# Interface edits in a nanobody designed against ThiS

## The starting design

The starting design was a 119-residue nanobody (VHH), modelled against a mostly looped surface of the sulfur carrier protein ThiS from Dermatophilaceae. All structures and binding effects described here were inferred by computation, and none was observed experimentally.

Target sequence: MPDPAHDHHLHAAPDEAPVDADPVGAVRVHVNDEPRTVATGTTCRDLVADLTGRAIGDDGRPLEGPGLGSALAVDGEVVPRGAWALTPLTDGARLEFVTAVQGG

Starting nanobody sequence: QVQLVESGGGLVQAGGSLRLSCGASGTLSSLNVVGWYRQASGKQRELVASIWSKGATAYADSVKGRFTISRDNAKNTVYLQMNSLKPEDTAVYYCKALKYRGEDADEYWGQGTQVTVSS

Folding the sequences together gives this model.
């Protein structure tokens, strides 16, 4: 029976990707000019949760603890906090994320 | 001004399929993101799937591989194709749309359509 690796270049095609090949269904973005690979279907809320280490609710607020003074733009367009949970990341998107509660 | 109307709900046996439609009375292409939510009796409303105006989609883990969201701007309609339905998919399904306004968004909801999956 064919291996799923036949359908995608997992660890077998180093000329297109870093040491590990992107998994099937991956999205490549830049966050504050740093490249990042996330699973297809990752939303702005999911990304902010990963970047801040905080559990983020559907309204874009942390589930516990003080609020974040944060803003997010995708390809130059502000994505409001209330829309983060609905807004999926597009392959190749360039994101700018800032928060006042980030440590220096 | 946008009004959203859901249709396509009903009673279906487990393993069956339904296609929900969310018709927009205004211009669908002016809305930044459209999503389907569901609320089962006694539970909090949860996001099921969303589609961004630029085509990216997201799905709740519980529906990945079974549900597909799509949009047809010419018909001002967003669809949710639901395959391999399970009794736990039983809920009222709501369409929600957002139009971004800087750091705020205008929010629009439909009235909901019932989906009941019998075992």
């Amino acid at each position: 029976m064919p291996d799923p690796a036949h359908d995608h270049h997992l660890h077998a095609a180093p000329d297109e990707a870093p040491v590990d090949a992107d998994p099937v269904g991956a999205v490549r973005v830049h966050v504050n000019d740093e490249p990042r690979t996330v699973a297809t279907g990752t939303t702005c809320r999911d990304l902010v949760a990963d970047l801040t280490g905080r559990a983020i609710g559907d309204d874009g607020r942390p589930l516990e603890g003080p609020g974040l003074g944060s803003a997010l733009a995708v390809d130059g367009e502000v994505v409001p906090r209330g829309a983060w949970a609905l807004t999926p990341l597009t392959d190749g998107a360039r994101l700018e994320f800032v928060t006042a509660v980030q440590g220096g | 001004q946008v009004q959203l109307v859901e249709s396509g709900g009903g009673l279906v046996q487990a393993g069956g399929s339904l296609r929900l439609s969310c018709g927009a009375s205004g211009t669908l292409s002016s809305l930044n993101v459209v999503g389907w939510y569901r609320q089962a009796s006694g539970k909090q409303r949860e996001l099921v799937a969303s589609i961004w105006s630029k085509g990216a989609t997201a799905y709740a883990d519980s529906v990945k591989g079974r549900f597909t969201i799509s949009r047809d701007n010419a018909k001002n309609t967003v669809y949710l194709q639901m395959n391999s339905l399970k009794p736990e998919d039983t809920a009222v399904y709501y369409c929600k749309a957002l139009k971004y306004r800087g750091e705020d968004a205008d929010e629009y909801w439909g009235q909901g359509t019932q989906v009941t999956v019998s075992s």

Residues are numbered sequentially along each chain, not by an antibody scheme. The target's Leu86, on a short helix, lay among the nanobody's Val33, Tyr37, Leu47, Ser50 and Leu98. In CDR2, Trp52, Ala56 and Ala58 gathered around the target's Pro88. In CDR3, Tyr100 covered the target's Glu77, Val79, Pro80 and Ala83, while Asn32 of CDR1 hydrogen-bonded to the same glutamate.

Each mutant carried one edit to the nanobody and was compared with the baseline, meaning the best design up to that point.

## Around the target's Leu86 and along CDR3

Changing serine 50 to valine in CDR2 was predicted to be strongly deleterious. Ser50 had rested against the target's Leu86 and hydrogen-bonded to its backbone, whereas the mutant could not be placed reliably on the target. Valine suits a leucine neighbor in principle, but it has no hydroxyl, and the missing bond was a plausible cause.

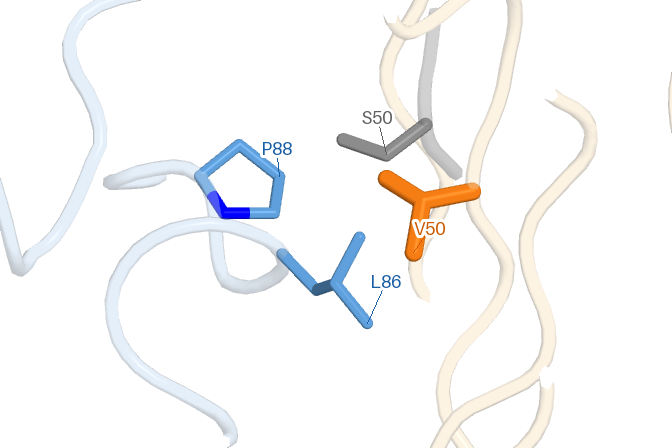
Serine 50 to valine beside the target's Leu86 and Pro88, with the old side chain in gray, the new one in orange and target residues in blue. The close-ups each come from a single predicted structure, whose polar contacts are dashed; the discussion ignores those that don't recur across predictions.

The edit of lysine 99 to arginine in CDR3 ranked higher, and this mutant became the baseline. Neither side chain kept a steady contact with the target, and both are positively charged, so the contacts did not explain the gain. An indirect effect on the loop was possible.

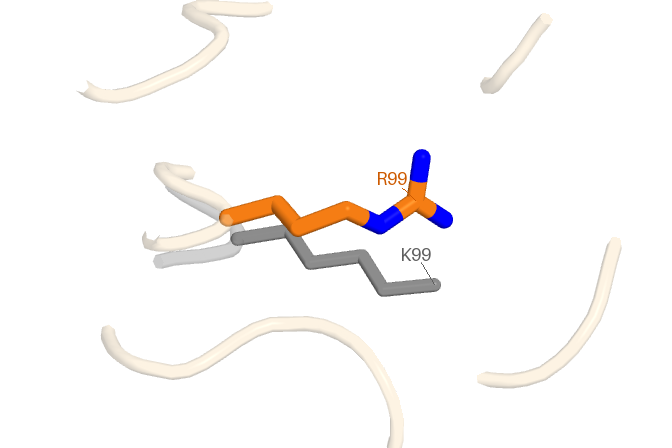
Lysine 99 to arginine, with no target residue near enough to be drawn.

With valine 33 changed to leucine in CDR1, the design underperformed badly in silico. Val33 had been one of the side chains surrounding the target's Leu86, and no dependable complex emerged for the mutant. Since the edit preserved hydrophobicity, the extra length or different branching of leucine probably fitted this space poorly.

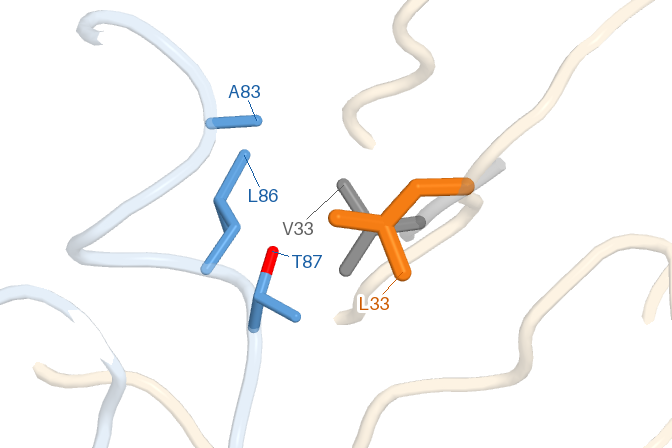
Valine 33 to leucine near the target's Ala83, Leu86 and Thr87.

Changing tyrosine 100 to phenylalanine in CDR3 was predicted to be beneficial, and the edit joined Arg99 in the baseline. The ring still lay against the target's Val79, Pro80 and Ala83, but the contact with Glu77 and the hydrogen bond to Thr87 were gone. That patch is nonpolar, and the tyrosine hydroxyl may not have repaid the cost of being drawn out of water.

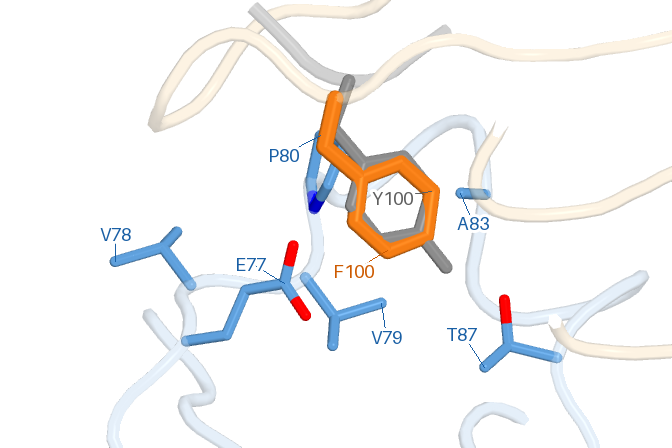
Tyrosine 100 to phenylalanine among the target's Glu77, Val79, Pro80, Ala83 and Thr87.

A mutant taking phenylalanine 100 to arginine ranked far lower. The ring's packing on the target's Val79, Pro80 and Ala83 gave way to an uncertain binding mode. Although the target's Glu77 was nearby, a flexible, charged side chain was probably a poor cover for this hydrophobic surface.

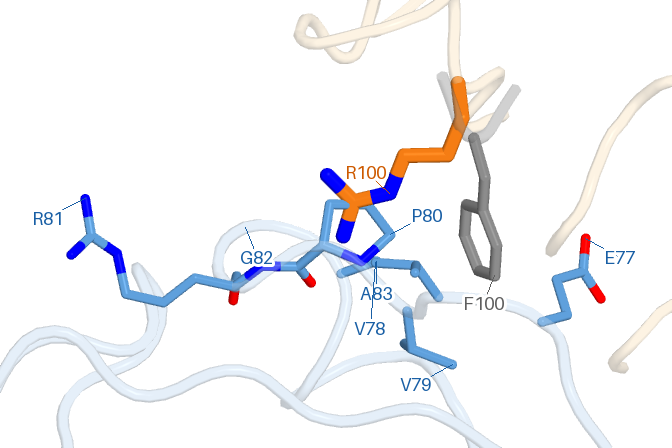
Phenylalanine 100 to arginine, overlaid on the earlier pose near the target's Glu77, Val79, Pro80, Arg81 and Ala83.

Changing phenylalanine 100 to proline was also predicted to be highly deleterious, and the modelling did not settle on a complex. Proline is largely nonpolar, but it lacks the reach with which phenylalanine had spanned the target's Val79, Pro80 and Ala83. Its constrained backbone may also have distorted CDR3.

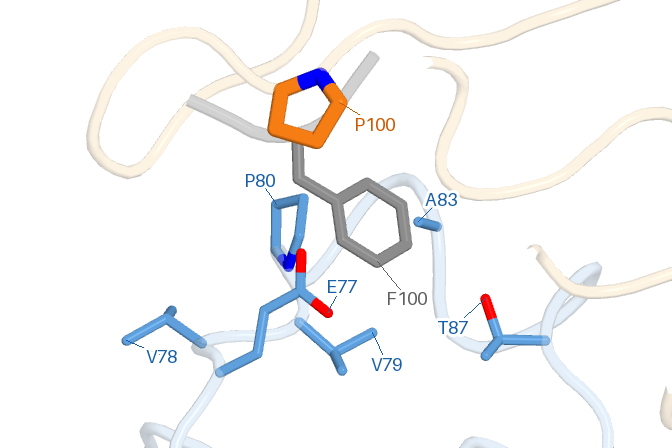
Phenylalanine 100 to proline, overlaid on the earlier pose near the target's Val79, Pro80 and Ala83.

## CDR2 and the hydrophobic patches

The edit of alanine 56 to leucine in CDR2 underperformed by a wide margin in silico. In the baseline, the methyl group of Ala56 sat against the target's Pro88 and Thr90; the mutant had no trustworthy placement. A larger side chain might have crowded this loop, although one substitution could not establish that.

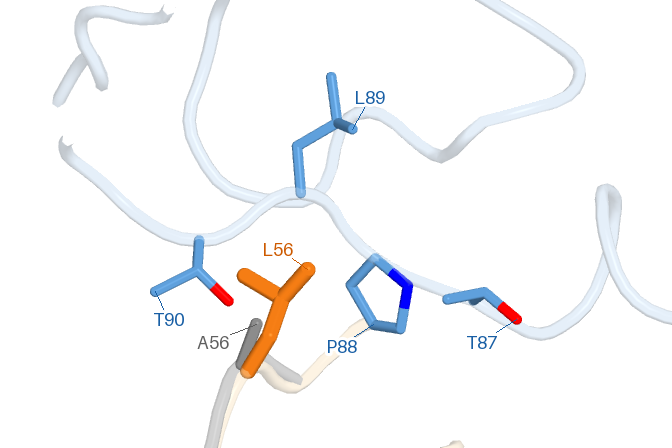
Alanine 56 to leucine, overlaid on the earlier pose beside the target's Pro88, Leu89 and Thr90.

Changing serine 50 to glycine ranked far below the baseline and left the orientation of the nanobody unresolved. Glycine removed both the hydroxyl and the small amount of bulk that serine had presented to the target's Leu86. As it could not have crowded the site, the result pointed to a need for serine's own interactions.

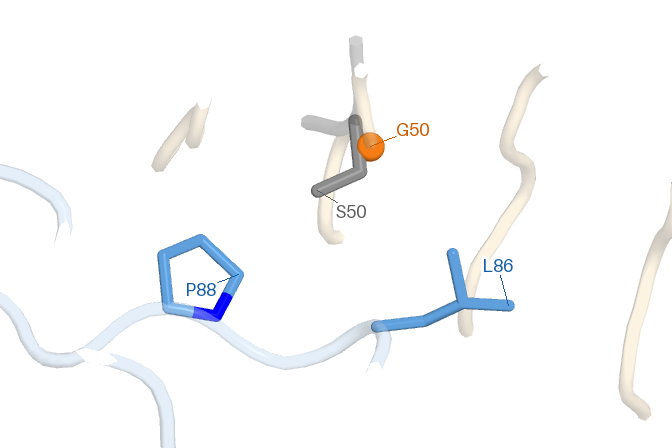
Serine 50 to glycine beside the target's Leu86 and Pro88.

A large deleterious effect was predicted for phenylalanine 100 to glutamate. No reliable pose replaced the aromatic contact with the target's Val79, Pro80 and Ala83. A carboxylate would be costly to bury there and might be repelled by the target's Glu77. Charges of both signs had now fared poorly, consistent with a preference for nonpolar surface.

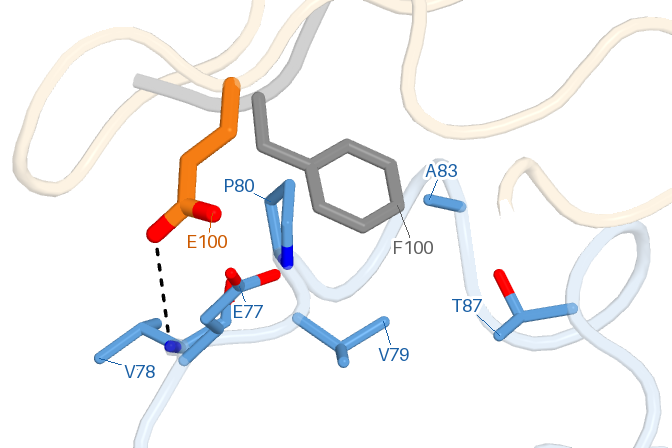
Phenylalanine 100 to glutamate near the target's Glu77, Val79, Pro80 and Ala83.

The mutant with alanine 56 changed to glutamine ranked much lower. It retained a modelled pose, in which Gln56 touched the target's Pro88 and Thr90 just as alanine had. The contacts therefore did not account for the drop, and keeping the same partners was no guarantee of an equally good fit.

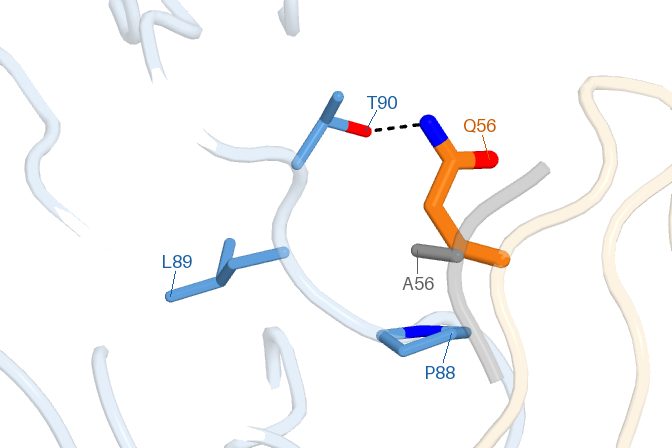
Alanine 56 to glutamine beside the target's Pro88, Leu89 and Thr90.

Changing serine 50 to aspartate underperformed severely in silico, with no credible arrangement of the complex. Aspartate is small and polar, but unlike serine it normally cannot donate a hydrogen bond, and it would bring a charge beside the target's Leu86. Together with valine and glycine, it suggested that the site called for a compact, neutral hydroxyl able to reach the target's backbone.

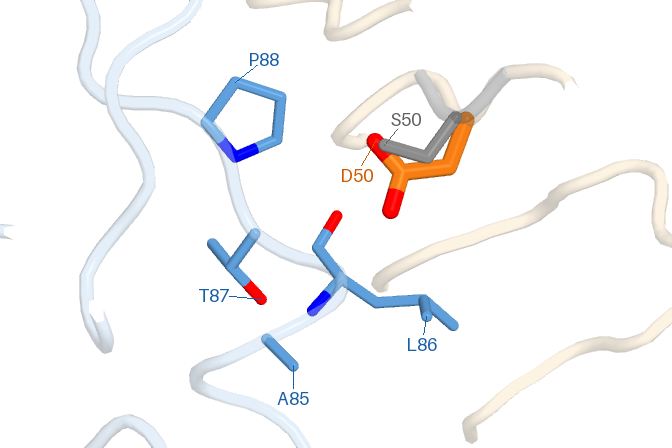
Serine 50 to aspartate, overlaid on the earlier pose near the target's Ala85, Leu86, Thr87 and Pro88.

The edit of alanine 56 to serine was predicted to be strongly deleterious. Only a hydroxyl was added to the group that had faced the target's Pro88 and Thr90, yet the pose became unreliable. Bulk alone was thus an unlikely explanation at this position, where added polarity might also have carried a cost.

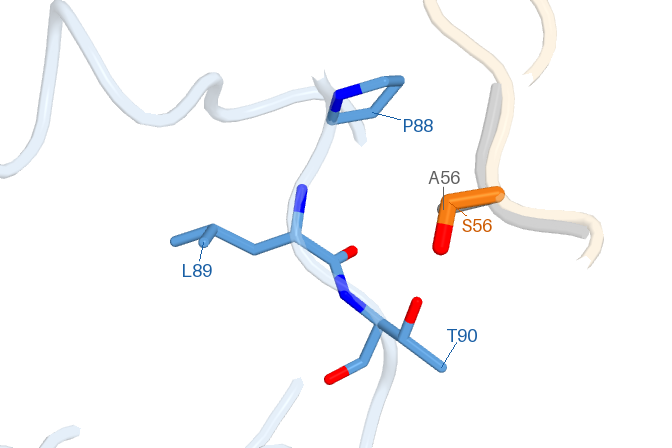
Alanine 56 to serine, overlaid on the earlier pose beside the target's Pro88, Leu89 and Thr90.

Changing alanine 56 to phenylalanine likewise ranked far lower. Aromatic rings often stack well on proline, but no convincing complex formed to replace alanine's contact with the target's Pro88 and Thr90. All the substitutions at this position were compatible with a snug, nonpolar fit that left room for little more than a methyl group.

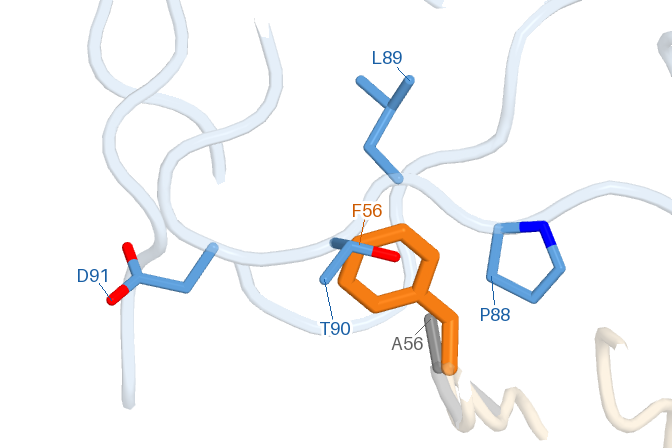
Alanine 56 to phenylalanine, overlaid on the earlier pose near the target's Pro88, Thr90 and Asp91.

## The acidic edge and the target's helix

With lysine 54 changed to serine in CDR2, the design fell far below the baseline in silico. Lys54 had formed salt bridges with the target's Asp75 and Glu77 and a hydrogen bond to the backbone of Val74. Serine has neither the charge nor the length to reproduce these interactions, which may be why the mutant lacked a well-defined pose.

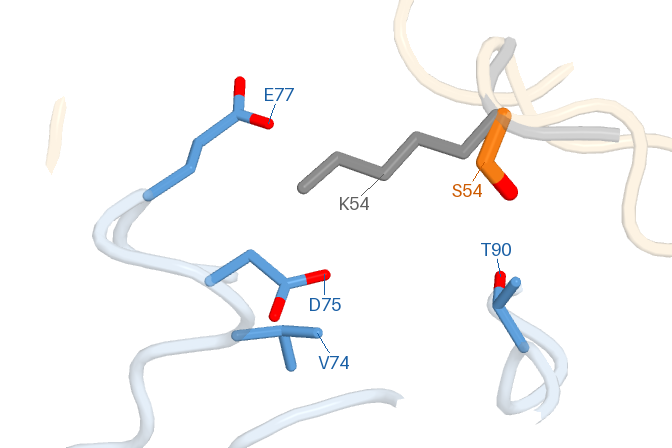
Lysine 54 to serine, overlaid on the earlier pose near the target's Val74, Asp75, Glu77 and Thr90.

Changing leucine 98 to lysine in CDR3 was predicted to be very deleterious. Leu98 had nestled against Ala83 and Leu86 on the target's helix, and the mutant's position on the target was uncertain. Those target residues offer no partner for a charge, so the edit probably disrupted the hydrophobic center of the interface.

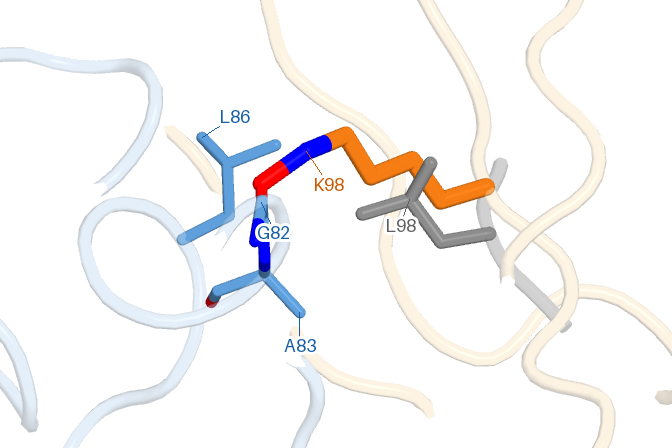
Leucine 98 to lysine beside the target's Gly82, Ala83 and Leu86.

The edit of asparagine 32 to tyrosine in CDR1 ranked much lower and yielded no dependable pose. Asn32 had hydrogen-bonded to the target's Glu77. Tyrosine can also donate a hydrogen bond, but its hydroxyl lies at the far end of a rigid ring and was probably unable to stand in for the short amide.

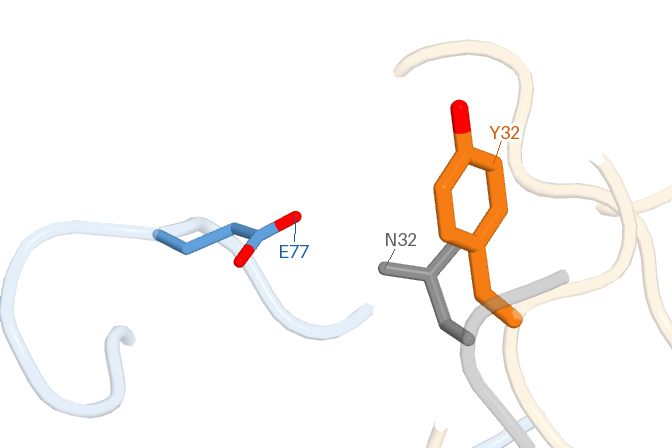
Asparagine 32 to tyrosine near the target's Glu77.

## The target's Pro88 loop and the Val79 patch

The mutant changing tryptophan 52 to asparagine in CDR2 far outperformed the baseline in silico and took its place. Trp52 had leaned on the target's Val74, Thr87 and Pro88, whereas Asn52 hydrogen-bonded to the backbone of Pro88 and to Thr90. The neighboring contacts shifted too: the nanobody's Lys54 came to rest against the target's Thr90, and its Ala56 lost contact with Pro88. A small amide apparently matched the polar groups of this loop better than a bulky indole did, though the rearrangement may have contributed.

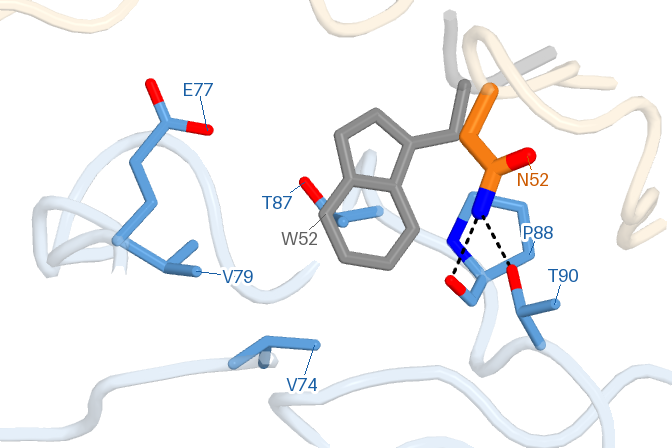
Tryptophan 52 to asparagine among the target's Val74, Thr87, Pro88 and Thr90.

Changing phenylalanine 100 to leucine ranked lower than this new baseline. Leu100 kept the contacts with the target's Val79 and Pro80 and touched Glu77, but no longer reached Ala83. Unlike arginine, proline and glutamate, it supported a defined pose, which suggested that hydrophobic bulk met part of the requirement while a flat ring covered the patch more fully.

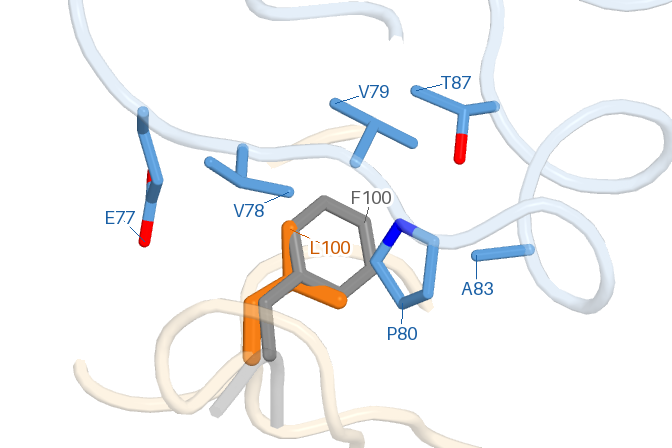
Phenylalanine 100 to leucine near the target's Glu77, Val79, Pro80 and Ala83.

The edit of threonine 57 to arginine in CDR2 was predicted to be neutral and was not carried forward. Both side chains only grazed the target's Gly41 and Pro88. A position so peripheral could presumably accept a long, charged residue without gaining anything from it.

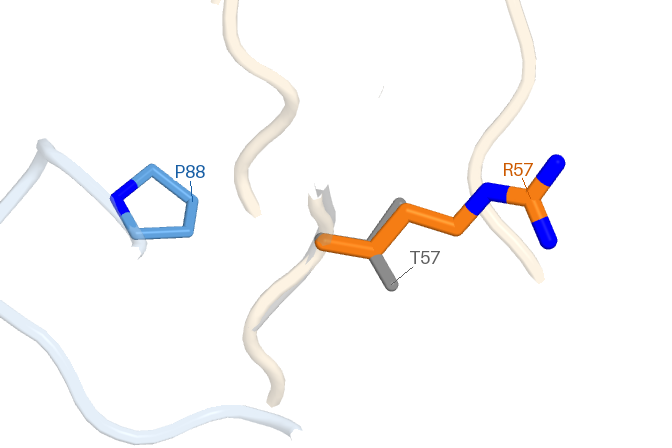
Threonine 57 to arginine near the target's Pro88.

## The final design and the target's preferences

The best design combined lysine 99 to arginine, tyrosine 100 to phenylalanine and tryptophan 52 to asparagine. It ranked far higher than the starting design, and its interface was predicted with confidence.

Final nanobody sequence: QVQLVESGGGLVQAGGSLRLSCGASGTLSSLNVVGWYRQASGKQRELVASINSKGATAYADSVKGRFTISRDNAKNTVYLQMNSLKPEDTAVYYCKALRFRGEDADEYWGQGTQVTVSS

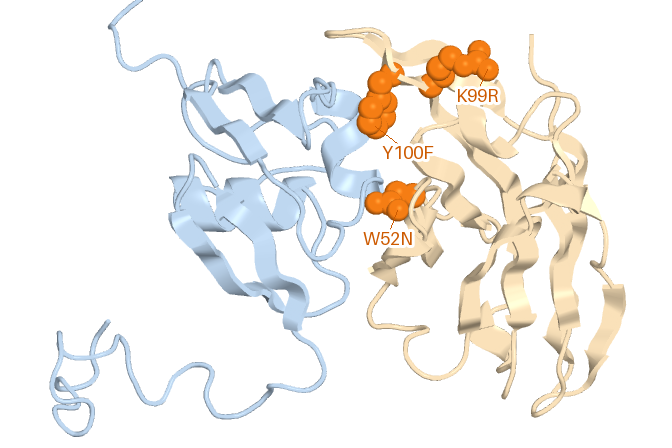
The whole final complex, with the target in pale blue, the nanobody in pale orange and the side chains that differ from the start as orange spheres.

The predictions favored a close hydrophobic enclosure for the target's Leu86, built from the nanobody's Val33 and Leu98 and the untested framework residues Tyr37 and Leu47, with Ser50 supplying a hydroxyl to the target's backbone. Over the target's Val79, Pro80 and Ala83, they favored a nonpolar aromatic ring at nanobody position 100, where phenylalanine ranked above both tyrosine and leucine.

Along the target's loop from Pro88 to Thr90, the preference was for small side chains: a hydrogen-bonding asparagine at nanobody position 52 and alanine at 56, although the latter was probed only while Trp52 was present. The acidic edge was best served by the nanobody's Lys54, paired with the target's Asp75 in the final model, and by its Asn32, bonded to the target's Glu77. Arginine was preferred at nanobody position 99 for reasons the contacts did not reveal, and threonine and arginine were interchangeable at 57.

Within the nanobody, the predictions argued against charge at positions 50, 98 and 100, proline at 100, larger side chains at 32, 33 and 56, and any loss of the hydroxyl at 50 or the long, positive side chain at 54.